Designing a minibinder for a LysR substrate binding domain

The target, a LysR substrate binding domain-containing protein from Micrococcus terreus: MAAFHEAHPRVDLDFVAGSQDEICAQVLQGRLDLAVTYDLALPPGLQVTSLNAARPLLVLPADHRLADQEQVRLAEVIEEPMIVLDISPSRENTARIFRDAGLQPHVAFRTSDFEVTRSLVAKGLGYAILVQRPAGDLSYGGEPLAVKSSGEDVAPLGVIMVRNPQLRPSTAATALAAVVDRVARQDLWPG

The 63-residue starting binder: VEVVYLVILLRGRFYRFSFEIDDDDDDDLDLAVFEVEEDGERYLEVVVRRGGRESEVVRARLR

Here is the predicted structure of the unmutated complex.
């Protein structure tokens, strides 16, 4: 009996299918205490705390002709096929980036999965723009990638915590929010 | 014991966490977040500390 009782963990994790709008609606309804997301296309009524800033990065095949440059401008790859992570809020951020740059990408593939996107780039099918750590990475299958800053071509994206200001937070929710805030501000947040 | 629900956007996906938090946890709660690789699979690993108790670990597969 005691061993069976101890098999129930006090922290649980589930994958959630949904868009940013759906997650924010759950916060407003009181079904979620906190959410961490991008500062992009938020519905009204949320209390927003700025945690950090992230700059979307250009992801290229490791053998790309521009892979040895420190920075790669969007105009340098605009004629090449693009692989788009086509889920909220990344979809909206991608639209913002190219609108602000006055450029039209040649979209070859749309994906719904971050690592699938990276794997397609690693296989040489195009480039992508993703929020991720700047270190050179391997794709899911272990294939190398080149990850580049585009400098001022791509504006930083705010990383925020949202809550419902009309709900009184519990002591527990306040304690968790403080820890999340501290962790996210330390640039240890995987992108 | 109170359950707190948090959703985090990571690598284009939303992950939902539920945390059971009691009065003893409030002053000593801590989180550490790691990206780990095992057997060709990549995970987000979250380590939760609650004062002097053993750490609790949860993982979400990064996809």

The binder's first strand pairs with target D33 to V36, and its second with target R10 to V16. Side chains also reach a target helix bearing A172, L176 and V179. Nothing here has been assayed: structures and binding outcomes all come from a model. Each candidate is compared with the baseline, the best design so far. Residues belong to the binder unless introduced as the target's.

1. Would F19->I give a stronger or weaker binder? Stronger, by prediction, and it becomes the baseline. Both side chains rest on target V11 and L176 from the second strand, while neighbouring F17 now reaches target V11 too. The smaller, strand-friendly isoleucine may fit this hydrophobic patch more easily.

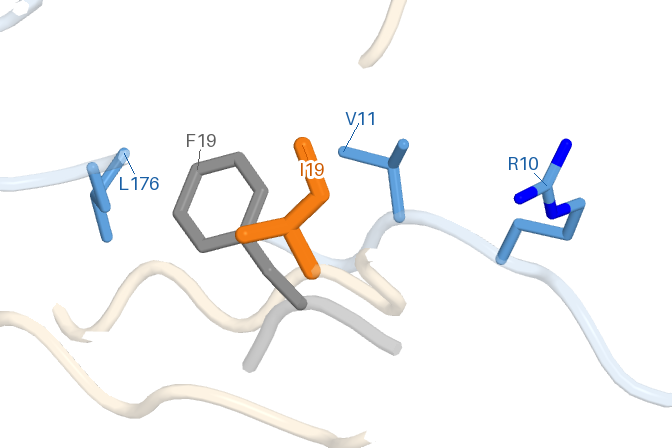
F19->I beside target R10, V11 and L176, with the old side chain gray, the new one orange and the target blue. Dashes in these pictures mark polar contacts in a single prediction; the text goes by what most predictions agree on, which may be fewer bonds.

2. Are L9->Y, S18->Y, D30->W and V48->I together favourable for binding? No, they are predicted to be very unfavourable. Y9 adds a hydrogen bond to target S90, Y18 leans on target D12, and I48 still meets target V11. However, W30 gives up a salt bridge to target R182 for only glancing contact. That loss may matter, but no change is tested alone.

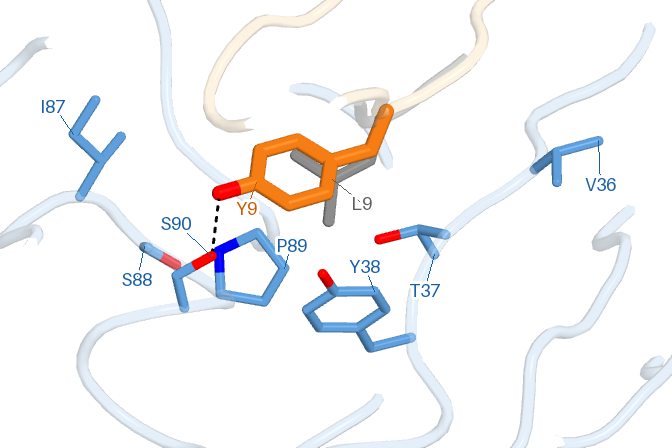
L9->Y among target V36, T37, Y38, S88, P89 and S90.

3. Does the I8->L variant still hold onto the target as well? Yes, about as well in the model, so I8 stays. Leucine keeps the first-strand contacts with target V36 and W189 and adds target V180. This hydrophobic spot seems to accept either shape.

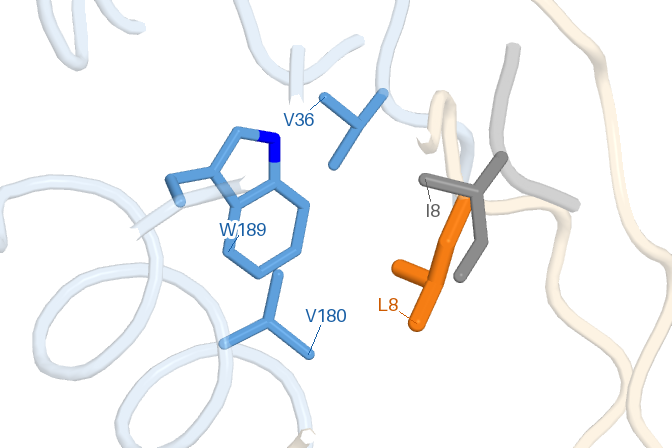
I8->L with target V36, V180 and W189.

4. If E2->S, V4->N, E20->D and R59->T are made, is binding stronger or weaker? Far weaker, the model predicts, and it cannot place the binder reliably. In the baseline, E2 hydrogen-bonds to target S170, E20 forms a salt bridge with target R10, and V4 nestles against target A172, A173 and L176. Polar asparagine plausibly suits that greasy patch poorly, though the cause is not isolated.

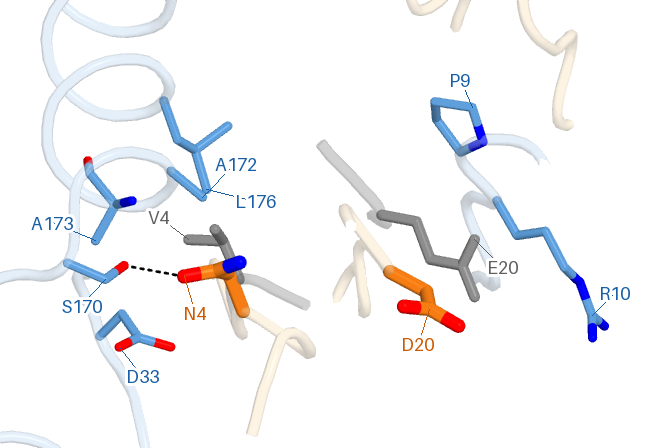
V4->N and E20->D near target R10, D33, A172, A173 and L176.

5. Could you say whether E56->D helps binding? It is predicted to be neutral and is not kept. The shorter acid, on the fifth strand, still touches target V11 and gains a salt bridge to target R10. An exposed ion pair may add little, since water competes for both charges.

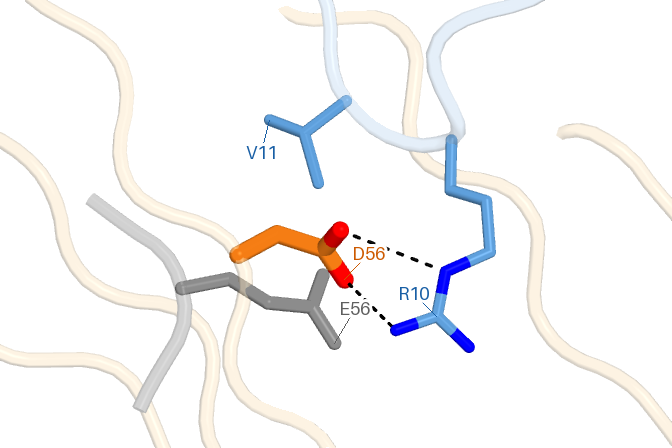
E56->D next to target R10 and V11.

6. Does the R50->N variant grip as well as the baseline? No, its predicted hold is much weaker. R50, on the fourth strand, lies against target R10 despite their shared positive charge, whereas asparagine touches target P9 instead. Relieving the repulsion might seem helpful, and the contacts do not readily explain so large a drop.

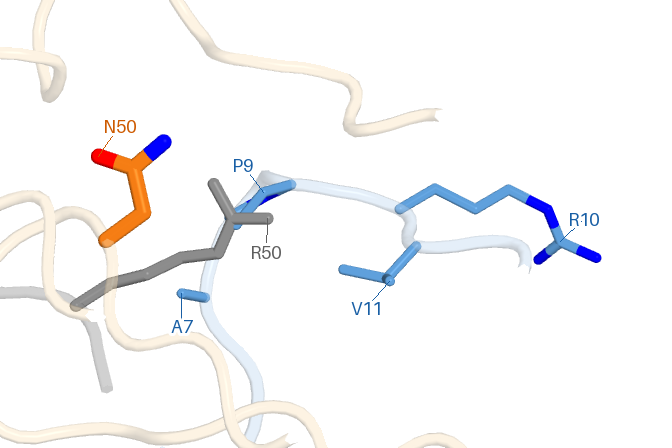
R50->N near target P9, R10 and V11.

7. Would you call the R13->Y variant stronger or weaker? Neither; it is computed to be comparable, and R13 remains. At the start of the second strand, both residues lie on target F15 and hydrogen-bond to the backbone of target S112. Tyrosine adds a hydrogen bond to target D113. A long side chain with a donor at its tip appears sufficient.

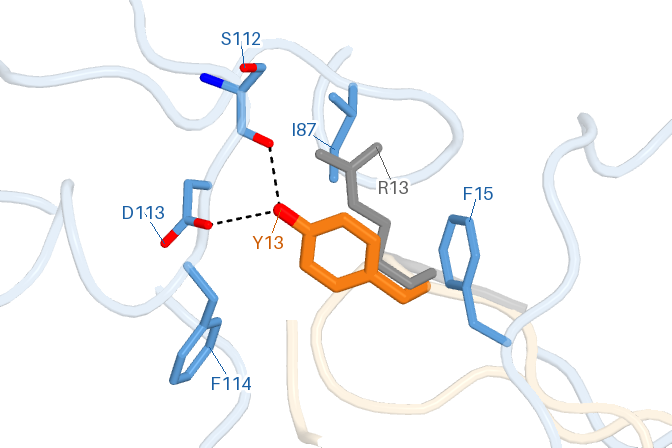
R13->Y with target F15, S112 and D113.

8. Is combining V4->W, F14->S, L29->E and V33->F favourable? No, it is strongly unfavourable in the prediction, which finds no dependable binding arrangement. Serine removes the ring that covers target S19, Q20 and I23, and glutamate puts charge where L29 meets target L176 and V179. The new aromatics may crowd target A172 and P190. Any of these could contribute.

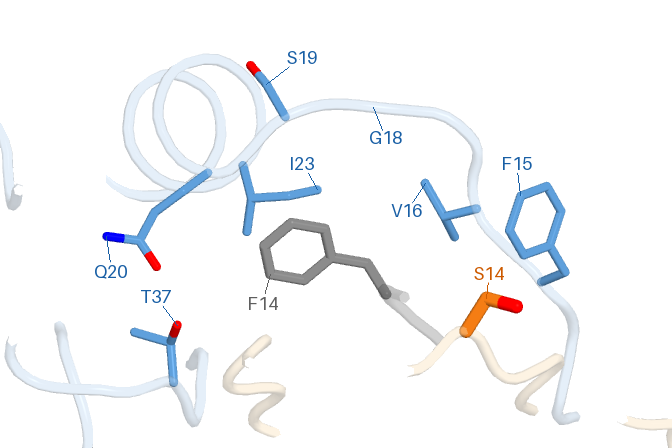
F14->S laid onto the baseline's pose, near target S19, Q20 and I23.

9. Does the L44->Y variant hold on as well as before? No, it is expected to hold less well, so L44 stays. Leucine on the fourth strand sits against target L13, while tyrosine touches target P190 instead. Giving up a snug leucine pairing is a likely cost.

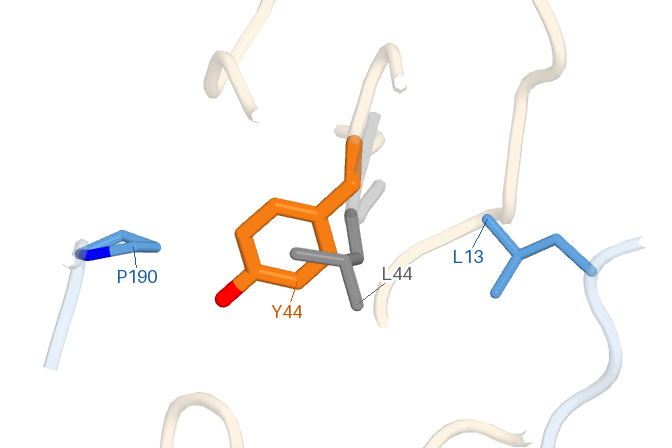
L44->Y with target L13 and P190.

10. If F17->V is made, is the result a stronger or weaker binder? Stronger in the model, and it is the new baseline. Phenylalanine presses on target V11 and L13, which valine only grazes. Meanwhile R16 gains a salt bridge to target D14, and L6 reaches target V180. A smaller side chain may let the paired strands settle better.

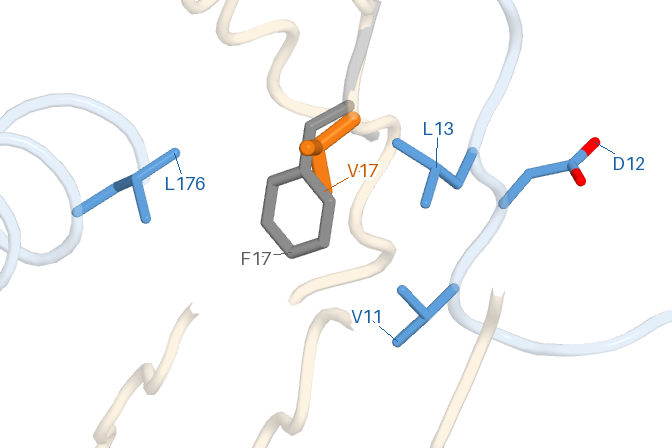
F17->V near target V11, D12 and L13.

11. Do L6->I, Y15->V, L29->Y and E37->Y favour binding? No, predicted binding falls sharply. I6 keeps target L34 but loses target V180, and Y29 merely brushes target L176 and V179, where leucine sits firmly. V15 still meets target F15, and Y37 finds no lasting partner. Poorer packing on the helix is a plausible cause, shared among several changes.

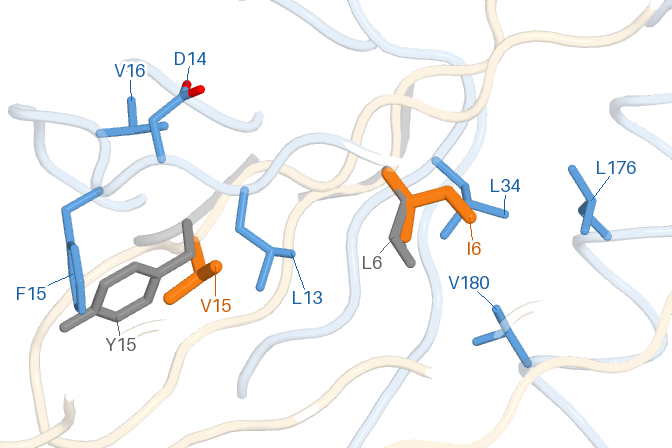
L6->I and Y15->V near target F15, L34, L176 and V180.

12. Does the R42->P variant keep its hold on the target? Yes, about equally by prediction, and the baseline is unchanged. Proline loses the fourth-strand arginine's salt bridge to target E115 and its contact with target Y140. It also ends the repulsion from target R118, so the effects may cancel.

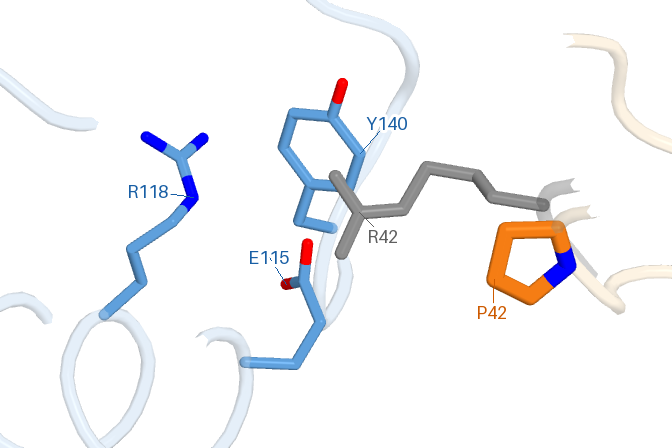
R42->P near target E115, R118 and Y140.

13. With V17 now in place, would E56->D make binding stronger or weaker? Neither; the prediction is again comparable, and E56 stays. Both acids touch target V11, and this time aspartate forms no salt bridge with target R10. Side-chain length seems to matter little here.

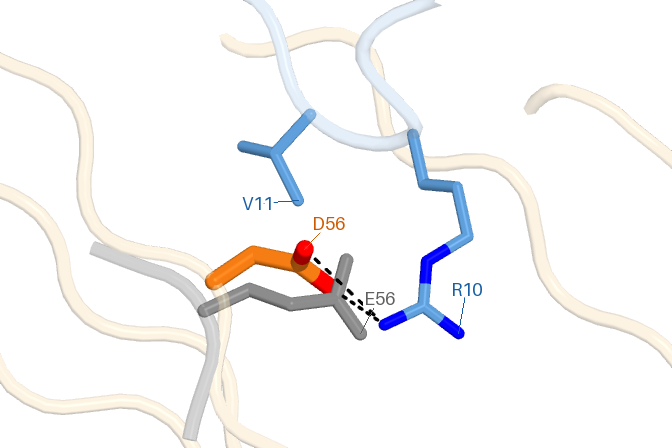
E56->D beside target R10 and V11.

14. Would you say F14->W, V17->F, I21->F and V33->I are favourable? No, the model finds the set unfavourable. W14 adds contact with target T37 and a hydrogen bond to the backbone of target G18. F21 and I33 keep their partners, and F17 returns to target L13. Since valine does better at 17 in candidate 10, that reversal may contribute.

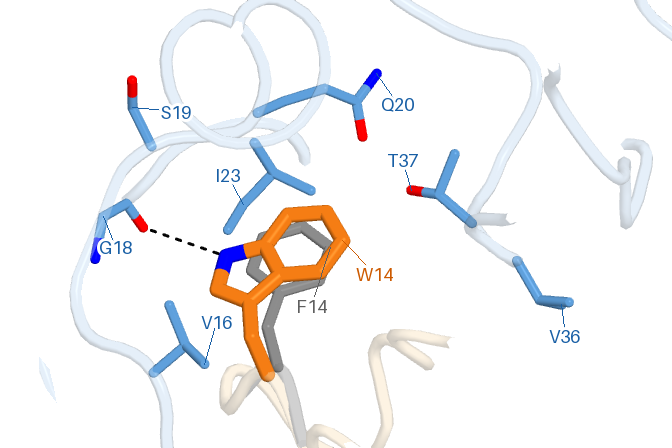
F14->W among target V16, G18, S19, Q20, I23 and T37.

15. Does the L31->V variant hold on as well as the baseline? No, it is predicted to bind less well. Leucine on the third strand lightly touches target V179, V180 and V183, while valine rests on target V179 alone. The contacts give no clear reason, though leucine's longer reach may help.

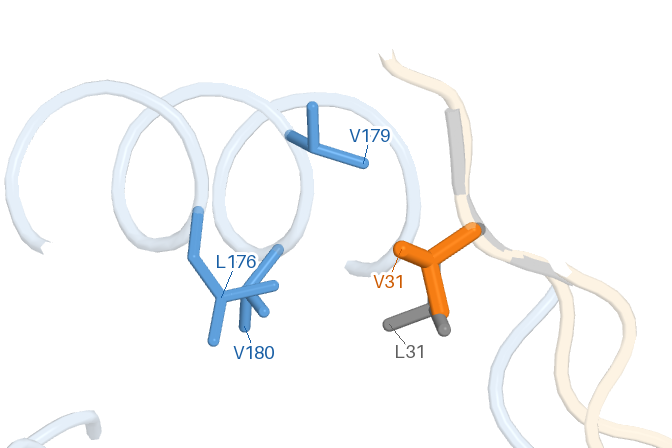
L31->V near target L176, V179 and V180.

16. If S18->A, E20->P, D26->V and E56->D are made, is the binder stronger or weaker? Stronger, by prediction, and all four enter the baseline. P20 gives up backbone pairing with target R10 but fits against target P9, R10 and V11. In a loop, V26 settles on target T171 and A175, which aspartate hardly reaches. A18 still pairs with target D12, and D56 still touches target V11. The added nonpolar contact may explain the gain, but credit cannot be assigned singly.

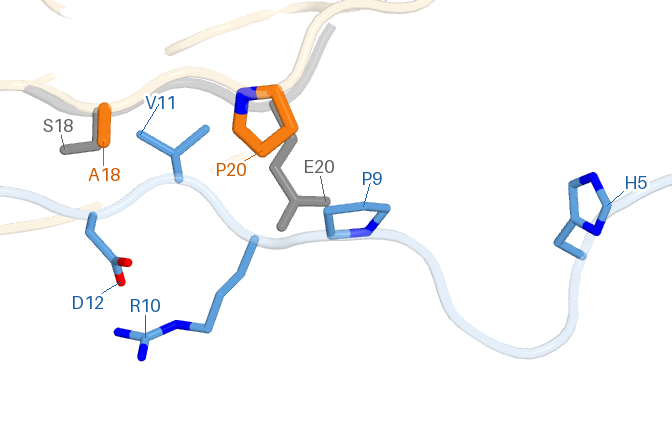
E20->P and S18->A along target P9, R10, V11 and D12.

17. Are V17->F, A18->S, I19->F and D56->E favourable together? No, they are computed to be highly unfavourable and are dropped. F17 meets target L13, F19 meets target V11 and L176, and S18 keeps its backbone pairing. E56 gains a hydrogen bond to the backbone of target V11, but L6 loses target V180. Restoring both rings may crowd the interface, consistent with candidates 1 and 10.

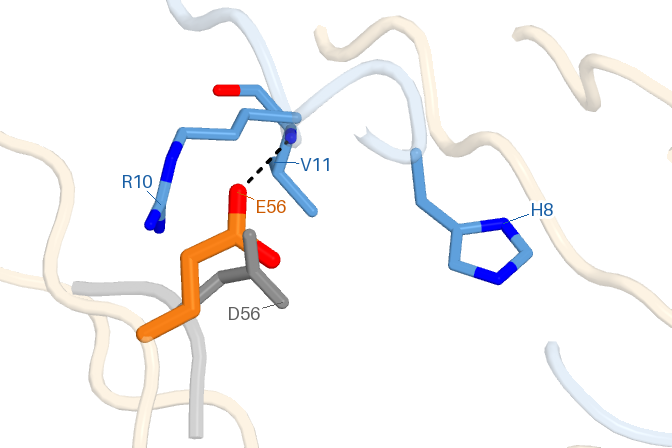
D56->E near target H8, R10 and V11.

The best design is candidate 16, predicted to bind far better than the start, with a confidently modelled interface. It carries F17->V, S18->A, F19->I, E20->P, D26->V and E56->D.

Its sequence: VEVVYLVILLRGRFYRVAIPIDDDDVDDLDLAVFEVEEDGERYLEVVVRRGGRESDVVRARLR

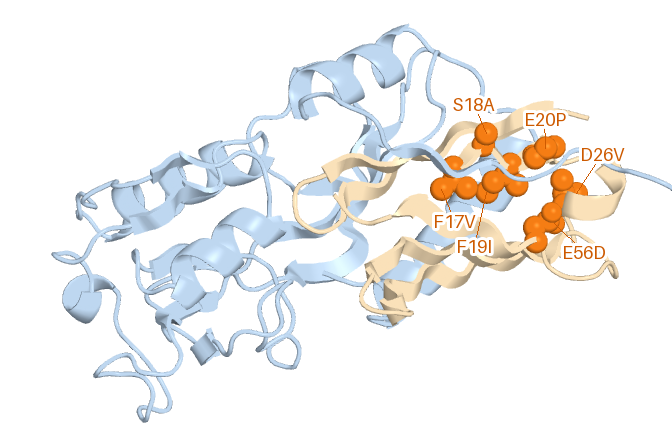
The final complex, with the target pale blue, the binder pale orange and side chains that differ from the start as orange spheres.

What does this target want from a binder? The predictions favour backbone pairing on two edges: Y5, V7 and L9 along target D33 to V36, and F14, R16 and A18 along target D12 to V16. Around these they favour moderately sized nonpolar side chains: valine at 17 and isoleucine at 19 near target V11, leucine at 44 on target L13, leucine at 31, and either isoleucine or leucine at 8. The best design also has V4, L6, V26 and L29 against the helix, F14 over target I23, and P20 beside target P9, though none is tested alone.

Among charged positions, the predictions favour arginine over asparagine at 50, while the single swaps at 13, 42 and 56 make little difference. They argue against aromatic rings at 17, 19 and 44 and, less certainly, against polar residues at 4, 14 and 29. An extra hydrogen bond or salt bridge does not by itself promise better predicted binding.